# A nanobody against a Eubacteriales acyl carrier protein

The target is an acyl carrier protein from Eubacteriales, or possibly one domain of it.

Target sequence: MALLQLTCNIYGIRMNTVDERLKTIILSTMRIGIDLEDIEEETDLINDLLFDSIQVLRLISRIEEEFAITIENEDSLVELVQNYGLLKGFIEKTVTGDSRC

Starting nanobody: QVQLQESGGGLVQAGGSLRLSCAVSGISFRYALMYWYRQAPGKQRELVAIILVLGSTQYADSAKGRFTISRDNTKNTVYLQMDNLKPEDTAVYYCNAYYRSEDYWGQGTQVTVSS

Structure prediction before any mutation:
């Protein structure tokens, strides 16, 4: 985490990690505030954070915009939001080729 | 330590089938994204298939309808069933796990499809 932030600080511009950007999107989609620290690798957005179907769709739209990616089908999407670490990893893996840092 | 062991590659005639296996150890399988990639000589490595823990799958266009990814969570093993193989499927096939922001790769298994 800290090493990635140091290596991504190019030309004095700090680039936020996928972890930070994704947590920001999750928190902005919720109506009830929790801290960034309360989102853990095993966090289930549906069963732990009680996202309803509208919030899931809004979340995915925000993720697709923020990271310029497409999540192909609903079954994959539902599975990914049930585990934060898998969701983060999928995004990281998808964007790594273009924004290596 | 994390280890991925591929098997099942070899020589096969066009139209034939192969089943690749990838045994995974050293991580909690339910927290890893599992992929098959391939790389033909002189070409970039390309994604072939993805499988999620609950069985959701995605395929590259070149693999759709011919290849099937599956997993056995009791054996921590991912499979790639390849049917109706074509000479253009000739490549080294790699198993990949993405776990806690790190890539882990197998050594690769050669698949050669003769015409």
């Amino acid at each position: 985490m800290a090493l990635l932030q140091l290596t991504c600080n190019i030309y004095g511009i700090r680039m936020n990690t996928v972890d930070e950007r994704l947590k920001t999107i999750i928190l902005s989609t919720m109506r009830i505030g929790i801290d960034l620290e309360d989102i853990e690798e095993e966090t289930d957005l549906i069963n732990d954070l009680l996202f309803d179907s509208i919030q899931v769709l809004r979340l995915i739209s925000r993720i697709e915009e923020e990271f310029a990616i497409t999540i192909e089908n609903e079954d994959s999407l539902v599975e990914l939001v049930q585990n934060y670490g898998l969701l983060k990893g999928f995004i990281e893996k998808t964007v790594t080729g273009d924004s290596r840092c | 330590q994390v280890q991925l062991q591929e098997s099942g590659g070899g020589l096969v005639q066009a139209g034939g089938s192969l089943r690749l296996s990838c045994a995974v150890s050293g991580i909690s399988f339910r927290y890893a994204l599992m992929y098959w990639y391939r790389q033909a000589p002189g070409k970039q490595r390309e994604l072939v298939a993805i499988i999620l823990v609950l069985g959701s799958t995605q395929y590259a266009d070149s693999a759709k309808g011919r290849f099937t990814i599956s997993r056995d969570n009791t054996k921590n093993t991912v499979y790639l069933q390849m049917d109706n193989l074509k000479p253009e499927d000739t490549a080294v096939y790699y198993c990949n796990a993405y776990y806690r922001s790190e890539d882990y790769w197998g050594q690769g298994t050669q698949v050669t499809v003769s015409s």

The site is mostly helical, running from target Asp75 to Lys93, with Glu41, Glu42 and Asn83 contributed by loops. Numbering is sequential along each chain, with no antibody scheme applied. All structures here are predicted, and effects on binding are computed from them rather than measured. Each candidate carries nanobody mutations and is compared with its parent, the best design up to that point.

## The CDR loops along the helical face

On the matter of p.Ser101Val, predicted binding suffers badly. The CDR3 serine hydrogen-bonds to target Glu92, whereas the valine variant cannot be placed with confidence. Valine has no hydroxyl to offer the carboxylate, which probably explains the loss.

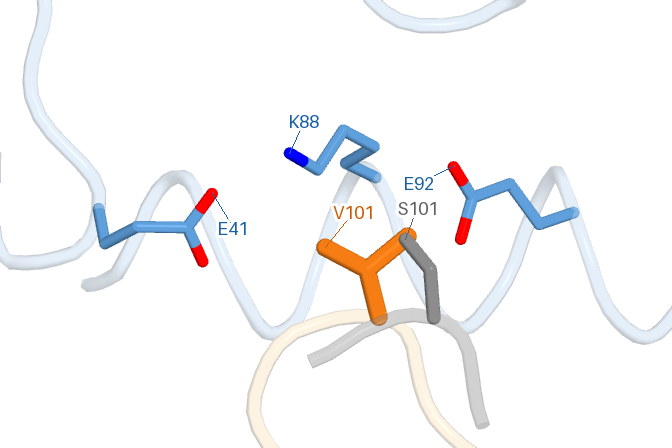
Mutation p.Ser101Val overlaid on the parent pose near target Glu41, Lys88 and Glu92, with the old side chain gray, the new one orange and target residues blue. Only one of the repeated predictions is pictured each time, with dashes for its possible hydrogen bonds; the text counts only contacts that most of the models share.

The likely effect of p.Ile50Val, p.Leu54Arg and p.Tyr98Gly together is that predicted binding gets much weaker. In CDR2, Ile50 has no steady contact, while Leu54 meets target Glu79 through packing and a backbone hydrogen bond. CDR3 Tyr98 lies against target Gly89, Glu92 and Lys93 and hydrogen-bonds to Glu92. Losing that ring looks costly, but no reliable complex emerges and the mutations cannot be separated.

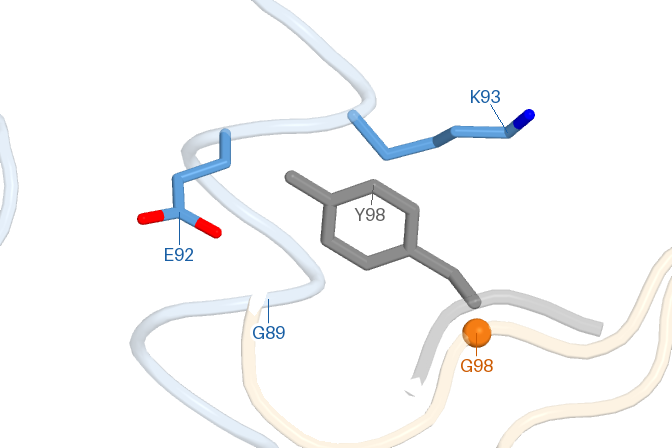
Mutation p.Tyr98Gly on the parent pose, beside target Gly89, Glu92 and Lys93.

Relative to the parent, p.Leu54Ile with p.Ser56Lys seems to strongly disfavor the modelled complex. Both original residues contact target Glu79, and Ser56 also rests on target Ser76. Lysine might appear to suit an acidic patch, yet the docking becomes uncertain. Its length, or the branching of isoleucine, may fit poorly here.

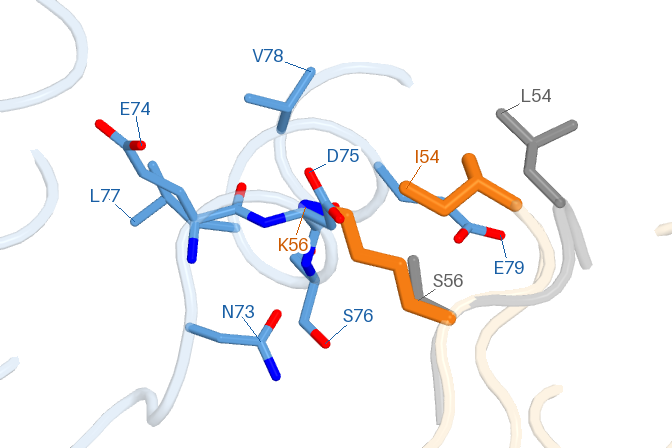
Mutations p.Leu54Ile and p.Ser56Lys on the parent pose, along target Asn73 to Glu79.

With p.Tyr35Lys and p.Leu52Ala, predicted binding falls sharply. CDR1 Tyr35 leans on target Lys93, and CDR2 Leu52 covers target Ser76, Glu79 and Leu80. The variant has no trustworthy pose, plausibly because it brings like charges together while stripping out hydrophobic surface.

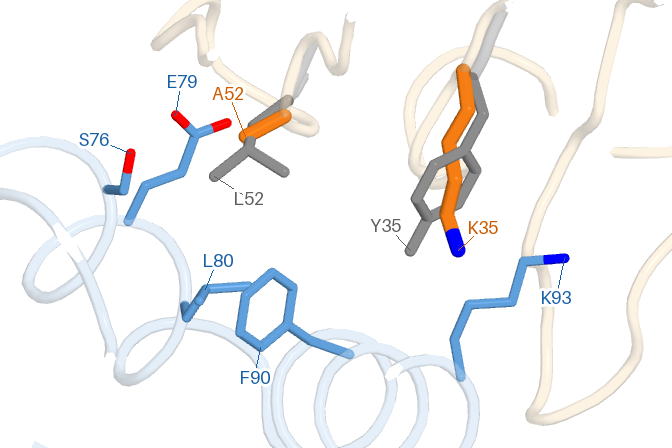
Mutations p.Tyr35Lys and p.Leu52Ala on the parent pose, with target Ser76, Glu79, Leu80, Phe90 and Lys93.

The effect of p.Tyr31Ser, p.Leu52Ile and p.Val53Thr is that predicted binding gets stronger, and this candidate becomes the parent. The pose shifts. CDR1 Tyr31 packed on target Glu42 and Asn83; serine instead hydrogen-bonds to Asn83 and the Glu41 backbone. Ile52 now reaches target Phe90. Val53 offered target Glu79 only a backbone hydrogen bond, whereas threonine bonds through its hydroxyl and packs on Glu79 and Leu80.

Elsewhere, nanobody Ser28 engages target Glu42 and the Gly55 backbone reaches target Glu79, while Leu33 leaves target Phe90, Leu54 loosens its packing and Asn96 releases target Lys93. The new polar contacts may outweigh these losses, though no single mutation can take the credit.

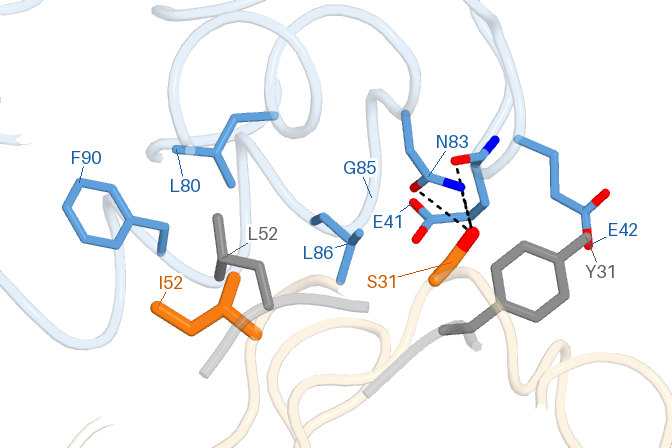
Mutations p.Tyr31Ser and p.Leu52Ile among target Glu41, Glu42, Leu80, Asn83, Gly85, Leu86 and Phe90.

## CDR1 and the loop residues Glu41, Glu42 and Asn83

Against this parent, p.Ser31Lys with p.Leu54Gln is predicted to strongly disfavor association. Leu54 only grazes target Glu79, while Ser31 holds target Asn83 and the Glu41 backbone. Lysine may be too long for that niche, although without a dependable model glutamine cannot be cleared.

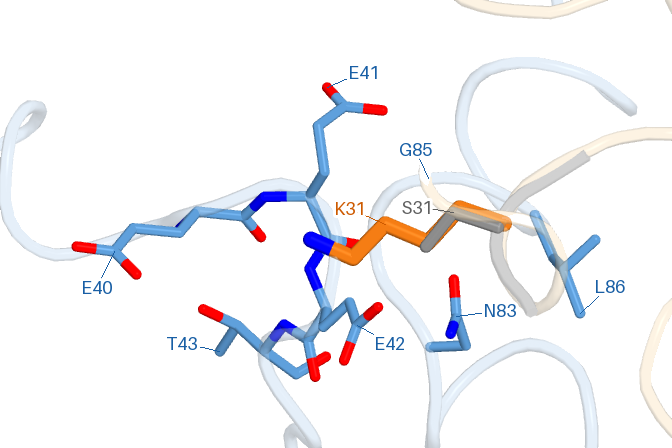
Mutation p.Ser31Lys on the parent pose, near target Glu40 to Thr43, Asn83, Gly85 and Leu86.

As for p.Ser28Asn with p.Arg30Thr, both in CDR1, predicted binding suffers. Asn28 keeps the hydrogen bond to target Glu42 but not the packing, and Thr30, like the arginine, merely brushes the target. Nanobody Ser31 loses the target Glu41 backbone, and Ile52 yields target Phe90 to Leu33, moving to target Leu80. A looser hold by CDR1 is a possible cause.

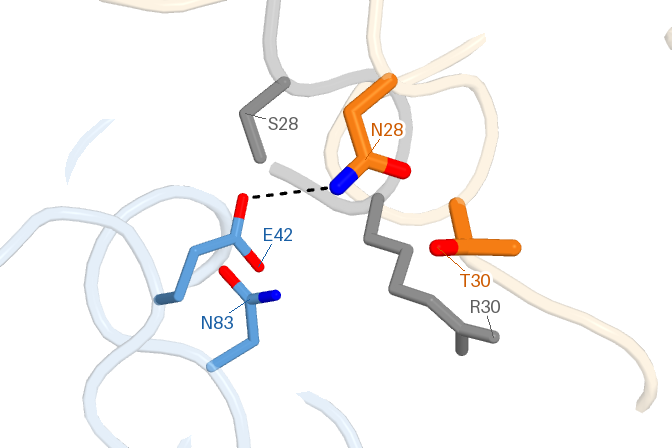
Mutations p.Ser28Asn and p.Arg30Thr beside target Glu42 and Asn83.

The combination of p.Arg30Ser, p.Ile52Leu and p.Arg100Leu is expected to make binding far weaker. In the parent, Arg30 is peripheral, Ile52 sits on target Phe90 and CDR3 Arg100 lies against target Glu41. The variant finds no convincing orientation. Disturbing either packing contact, or removing positive charge near glutamates, could be responsible.

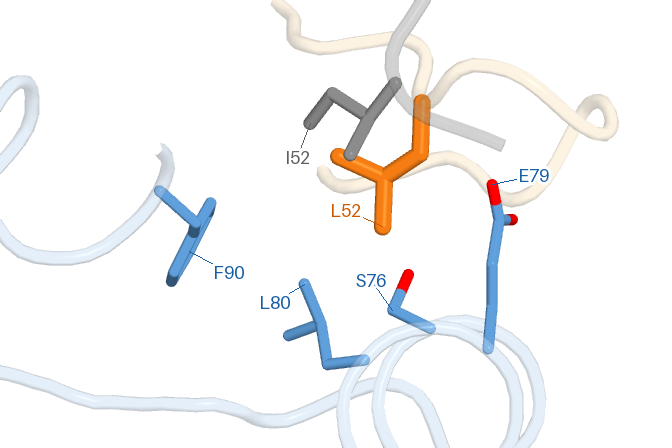
Mutation p.Ile52Leu with target Ser76, Glu79, Leu80 and Phe90.

## The flanks at Glu92, Ser76 and Glu41

Relative to the parent, p.Ser101Ile with p.Asp103Ser seems to greatly disfavor the predicted complex. These CDR3 mutations remove the hydroxyl that bonds to target Glu92 and the carboxylate that forms a salt bridge with target Lys93. The pose is left unresolved, echoing valine at 101, so the hydroxyl's loss may be enough.

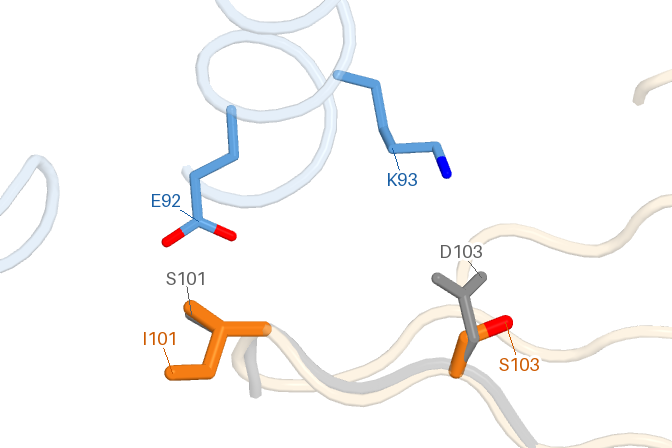
Mutations p.Ser101Ile and p.Asp103Ser on the parent pose, facing target Glu92 and Lys93.

With p.Ser56Asn alone, predicted binding deteriorates severely, and no credible complex forms. By now Ser56 only packs on target Ser76, a modest contact that hardly explains so large an effect. Space may be tight, or serine may support the shape of CDR2.

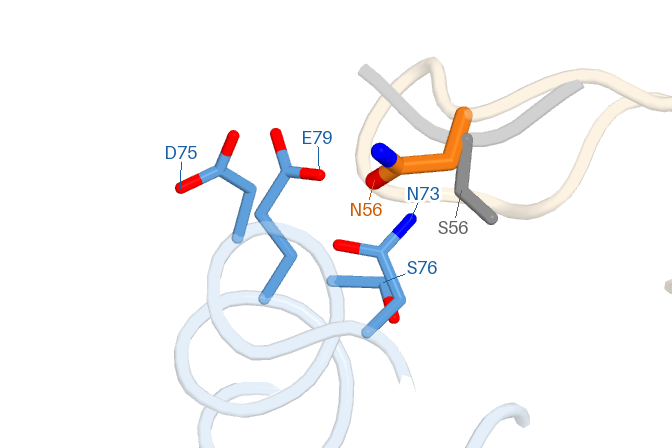
Mutation p.Ser56Asn on the parent pose, near target Asn73, Asp75, Ser76 and Glu79.

The effect of p.Tyr99His is that predicted binding gets weaker. The CDR3 tyrosine just skims target Glu41, and histidine makes no steady contact. The pose shifts, however: nanobody Ser28 loses target Glu42 and Ser31 loses the target Glu41 backbone, despite extra packing by Leu33 and Ile52. Tyr99 may therefore help to seat CDR1 indirectly.

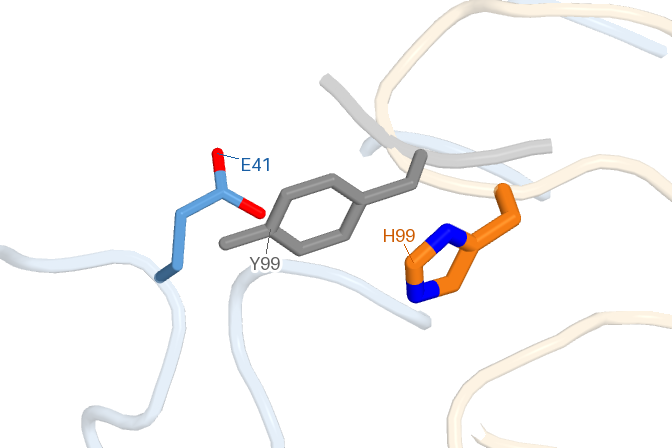
Mutation p.Tyr99His next to target Glu41.

## Around Glu79 and Asn83

Compared with the parent, p.Gly55Ser seems to favor the modelled complex, and it is carried forward. CDR2 position 55 keeps its backbone hydrogen bond to target Glu79 and adds one from the new hydroxyl. With no other mutation present, the gain belongs to serine, probably because a short donor suits this carboxylate.

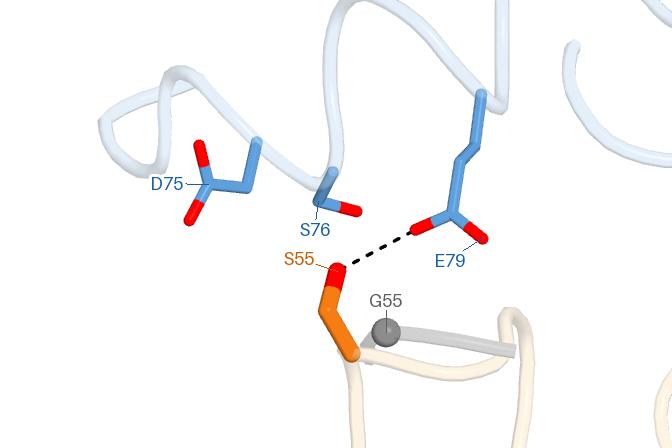
Mutation p.Gly55Ser beside target Asp75, Ser76 and Glu79.

On the matter of p.Arg30Ser with p.Arg100Trp, predicted binding improves, and both enter the parent. Where Arg30 scarcely reached target Asn83, serine hydrogen-bonds to it through backbone and side chain. Arg100 packed only on target Glu41; tryptophan also spreads over Tyr84, Gly85 and Lys88, a surface that plausibly suits a broad ring. Nanobody Ser31 now packs on target Gly85, while Tyr99 and Ser101 gain hydrogen bonds to target Glu41 and Lys88, respectively.

Neither mutation is isolated. Still, Ser30 is evidently tolerated and both arginines dispensable here, which suggests that p.Ile52Leu or p.Arg100Leu drove the earlier loss, although the parent has also changed.

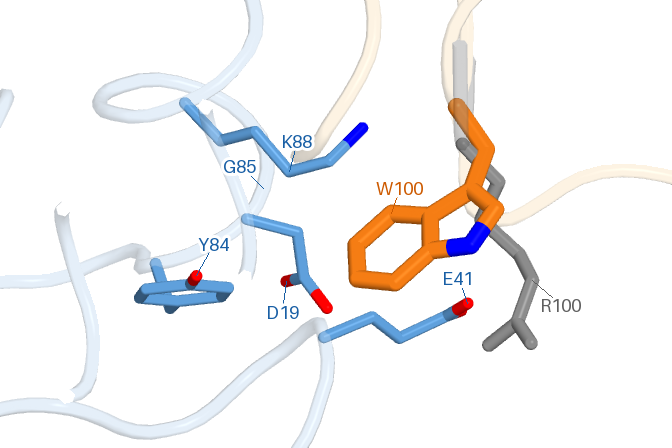
Mutation p.Arg100Trp among target Asp19, Glu41, Tyr84, Gly85 and Lys88.

## The surface from Gly85 to Lys93

Pairing p.Leu33Lys with p.Ser56Gly is expected to make binding much weaker. CDR1 Leu33 covers target Leu86, Gly89 and Lys93, whereas Ser56 now lies only lightly against target Asn73 and Ser76. The placement becomes unreliable. Burying a charge beside another lysine looks unfavorable, but glycine could also loosen CDR2.

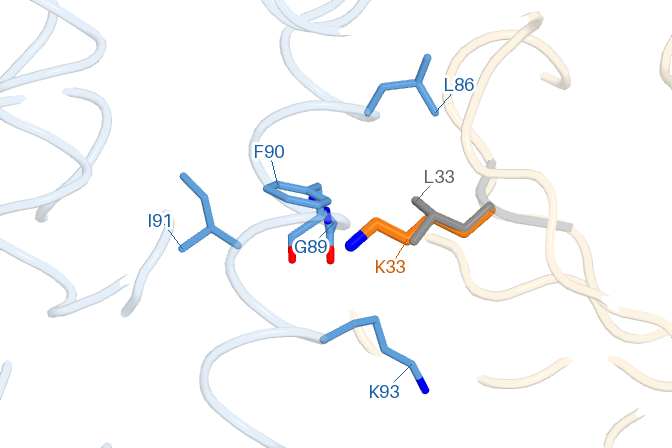
Mutation p.Leu33Lys on the parent pose, against target Leu86, Gly89, Phe90, Ile91 and Lys93.

Relative to the parent, p.Ser31Gln with p.Ser55Thr seems to heavily disfavor the computed complex. Gln31 still bonds to target Asn83 but no longer packs on Gly85. Thr55 keeps the side-chain bond to target Glu79, yet loses serine's backbone bond to it and the bond to the target Asp75 backbone. The pose shifts, and nanobody Ser28, Thr53 and Leu54 shed contacts while Tyr35, Ile52 and Ser56 gain some. Extra bulk may be pushing the loops out of register.

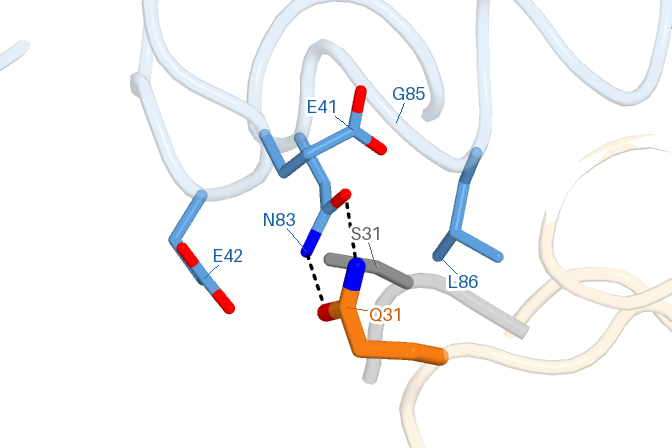
Mutation p.Ser31Gln near target Glu41, Glu42, Asn83, Gly85 and Leu86.

With p.Ser31Val, p.Tyr98Glu and p.Ser101His, predicted binding drops steeply, and the model settles on no firm pose. Valine cannot replace the Ser31 hydroxyl at target Asn83, glutamate swaps the Tyr98 ring for a negative charge near target Glu92, and histidine may not fit where Ser101 links target Lys88 and Glu92. Any of these could contribute.

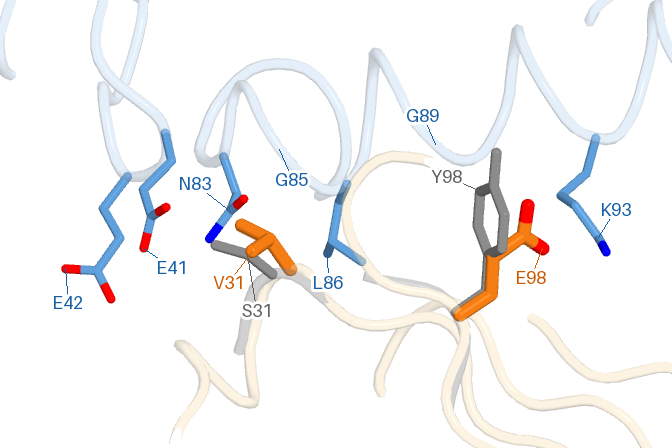
Mutations p.Ser31Val and p.Tyr98Glu on the parent pose, with target Glu41, Glu42, Asn83, Gly85, Leu86, Gly89 and Lys93.

## What the target wants from a binder

The best design carries p.Arg30Ser, p.Tyr31Ser, p.Leu52Ile, p.Val53Thr, p.Gly55Ser and p.Arg100Trp. Its modelled interface is confident, and its predicted binding is far better than that of the starting nanobody.

Final nanobody: QVQLQESGGGLVQAGGSLRLSCAVSGISFSSALMYWYRQAPGKQRELVAIIITLSSTQYADSAKGRFTISRDNTKNTVYLQMDNLKPEDTAVYYCNAYYWSEDYWGQGTQVTVSS

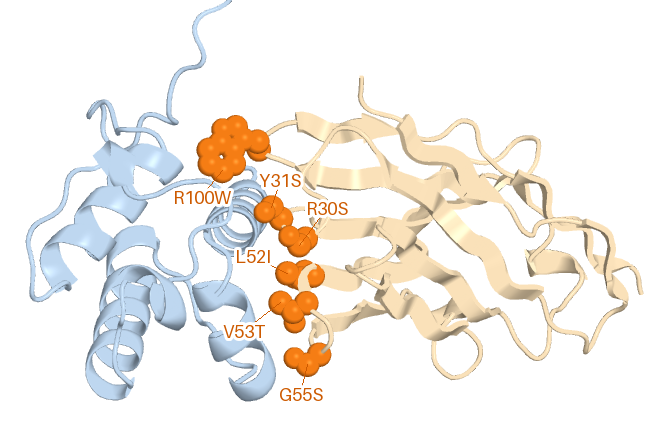
The final complex, with the target pale blue, the nanobody pale orange and side chains that differ from the start as orange spheres.

The predictions favor small hydroxyl side chains against the target's polar groups. Nanobody Ser28 meets target Glu42, Ser30 and Ser31 meet Asn83, Thr53 and Ser55 join the Leu54 backbone at Glu79, and Ser101 spans Lys88 and Glu92. Single mutations support this most directly at positions 55 and 101.

Among these polar anchors, the models favor hydrophobic and aromatic cover: nanobody Leu33 on target Leu86, Ile52 on Phe90, Tyr98 along Gly89, Glu92 and Lys93, and Trp100 across Tyr84, Gly85 and Lys88. Nanobody Ser56 and Tyr99 also appear worth keeping, since replacing either weakens predicted binding even when its contacts are light.

The predictions argue against enlarging the interface serines, removing their hydroxyls, or putting charges at the packing positions. Despite the site's many glutamates, every candidate that introduces lysine or arginine fares much worse, though always in company with other mutations. Close fit and short hydrogen-bond donors seem to count for more here than added positive charge.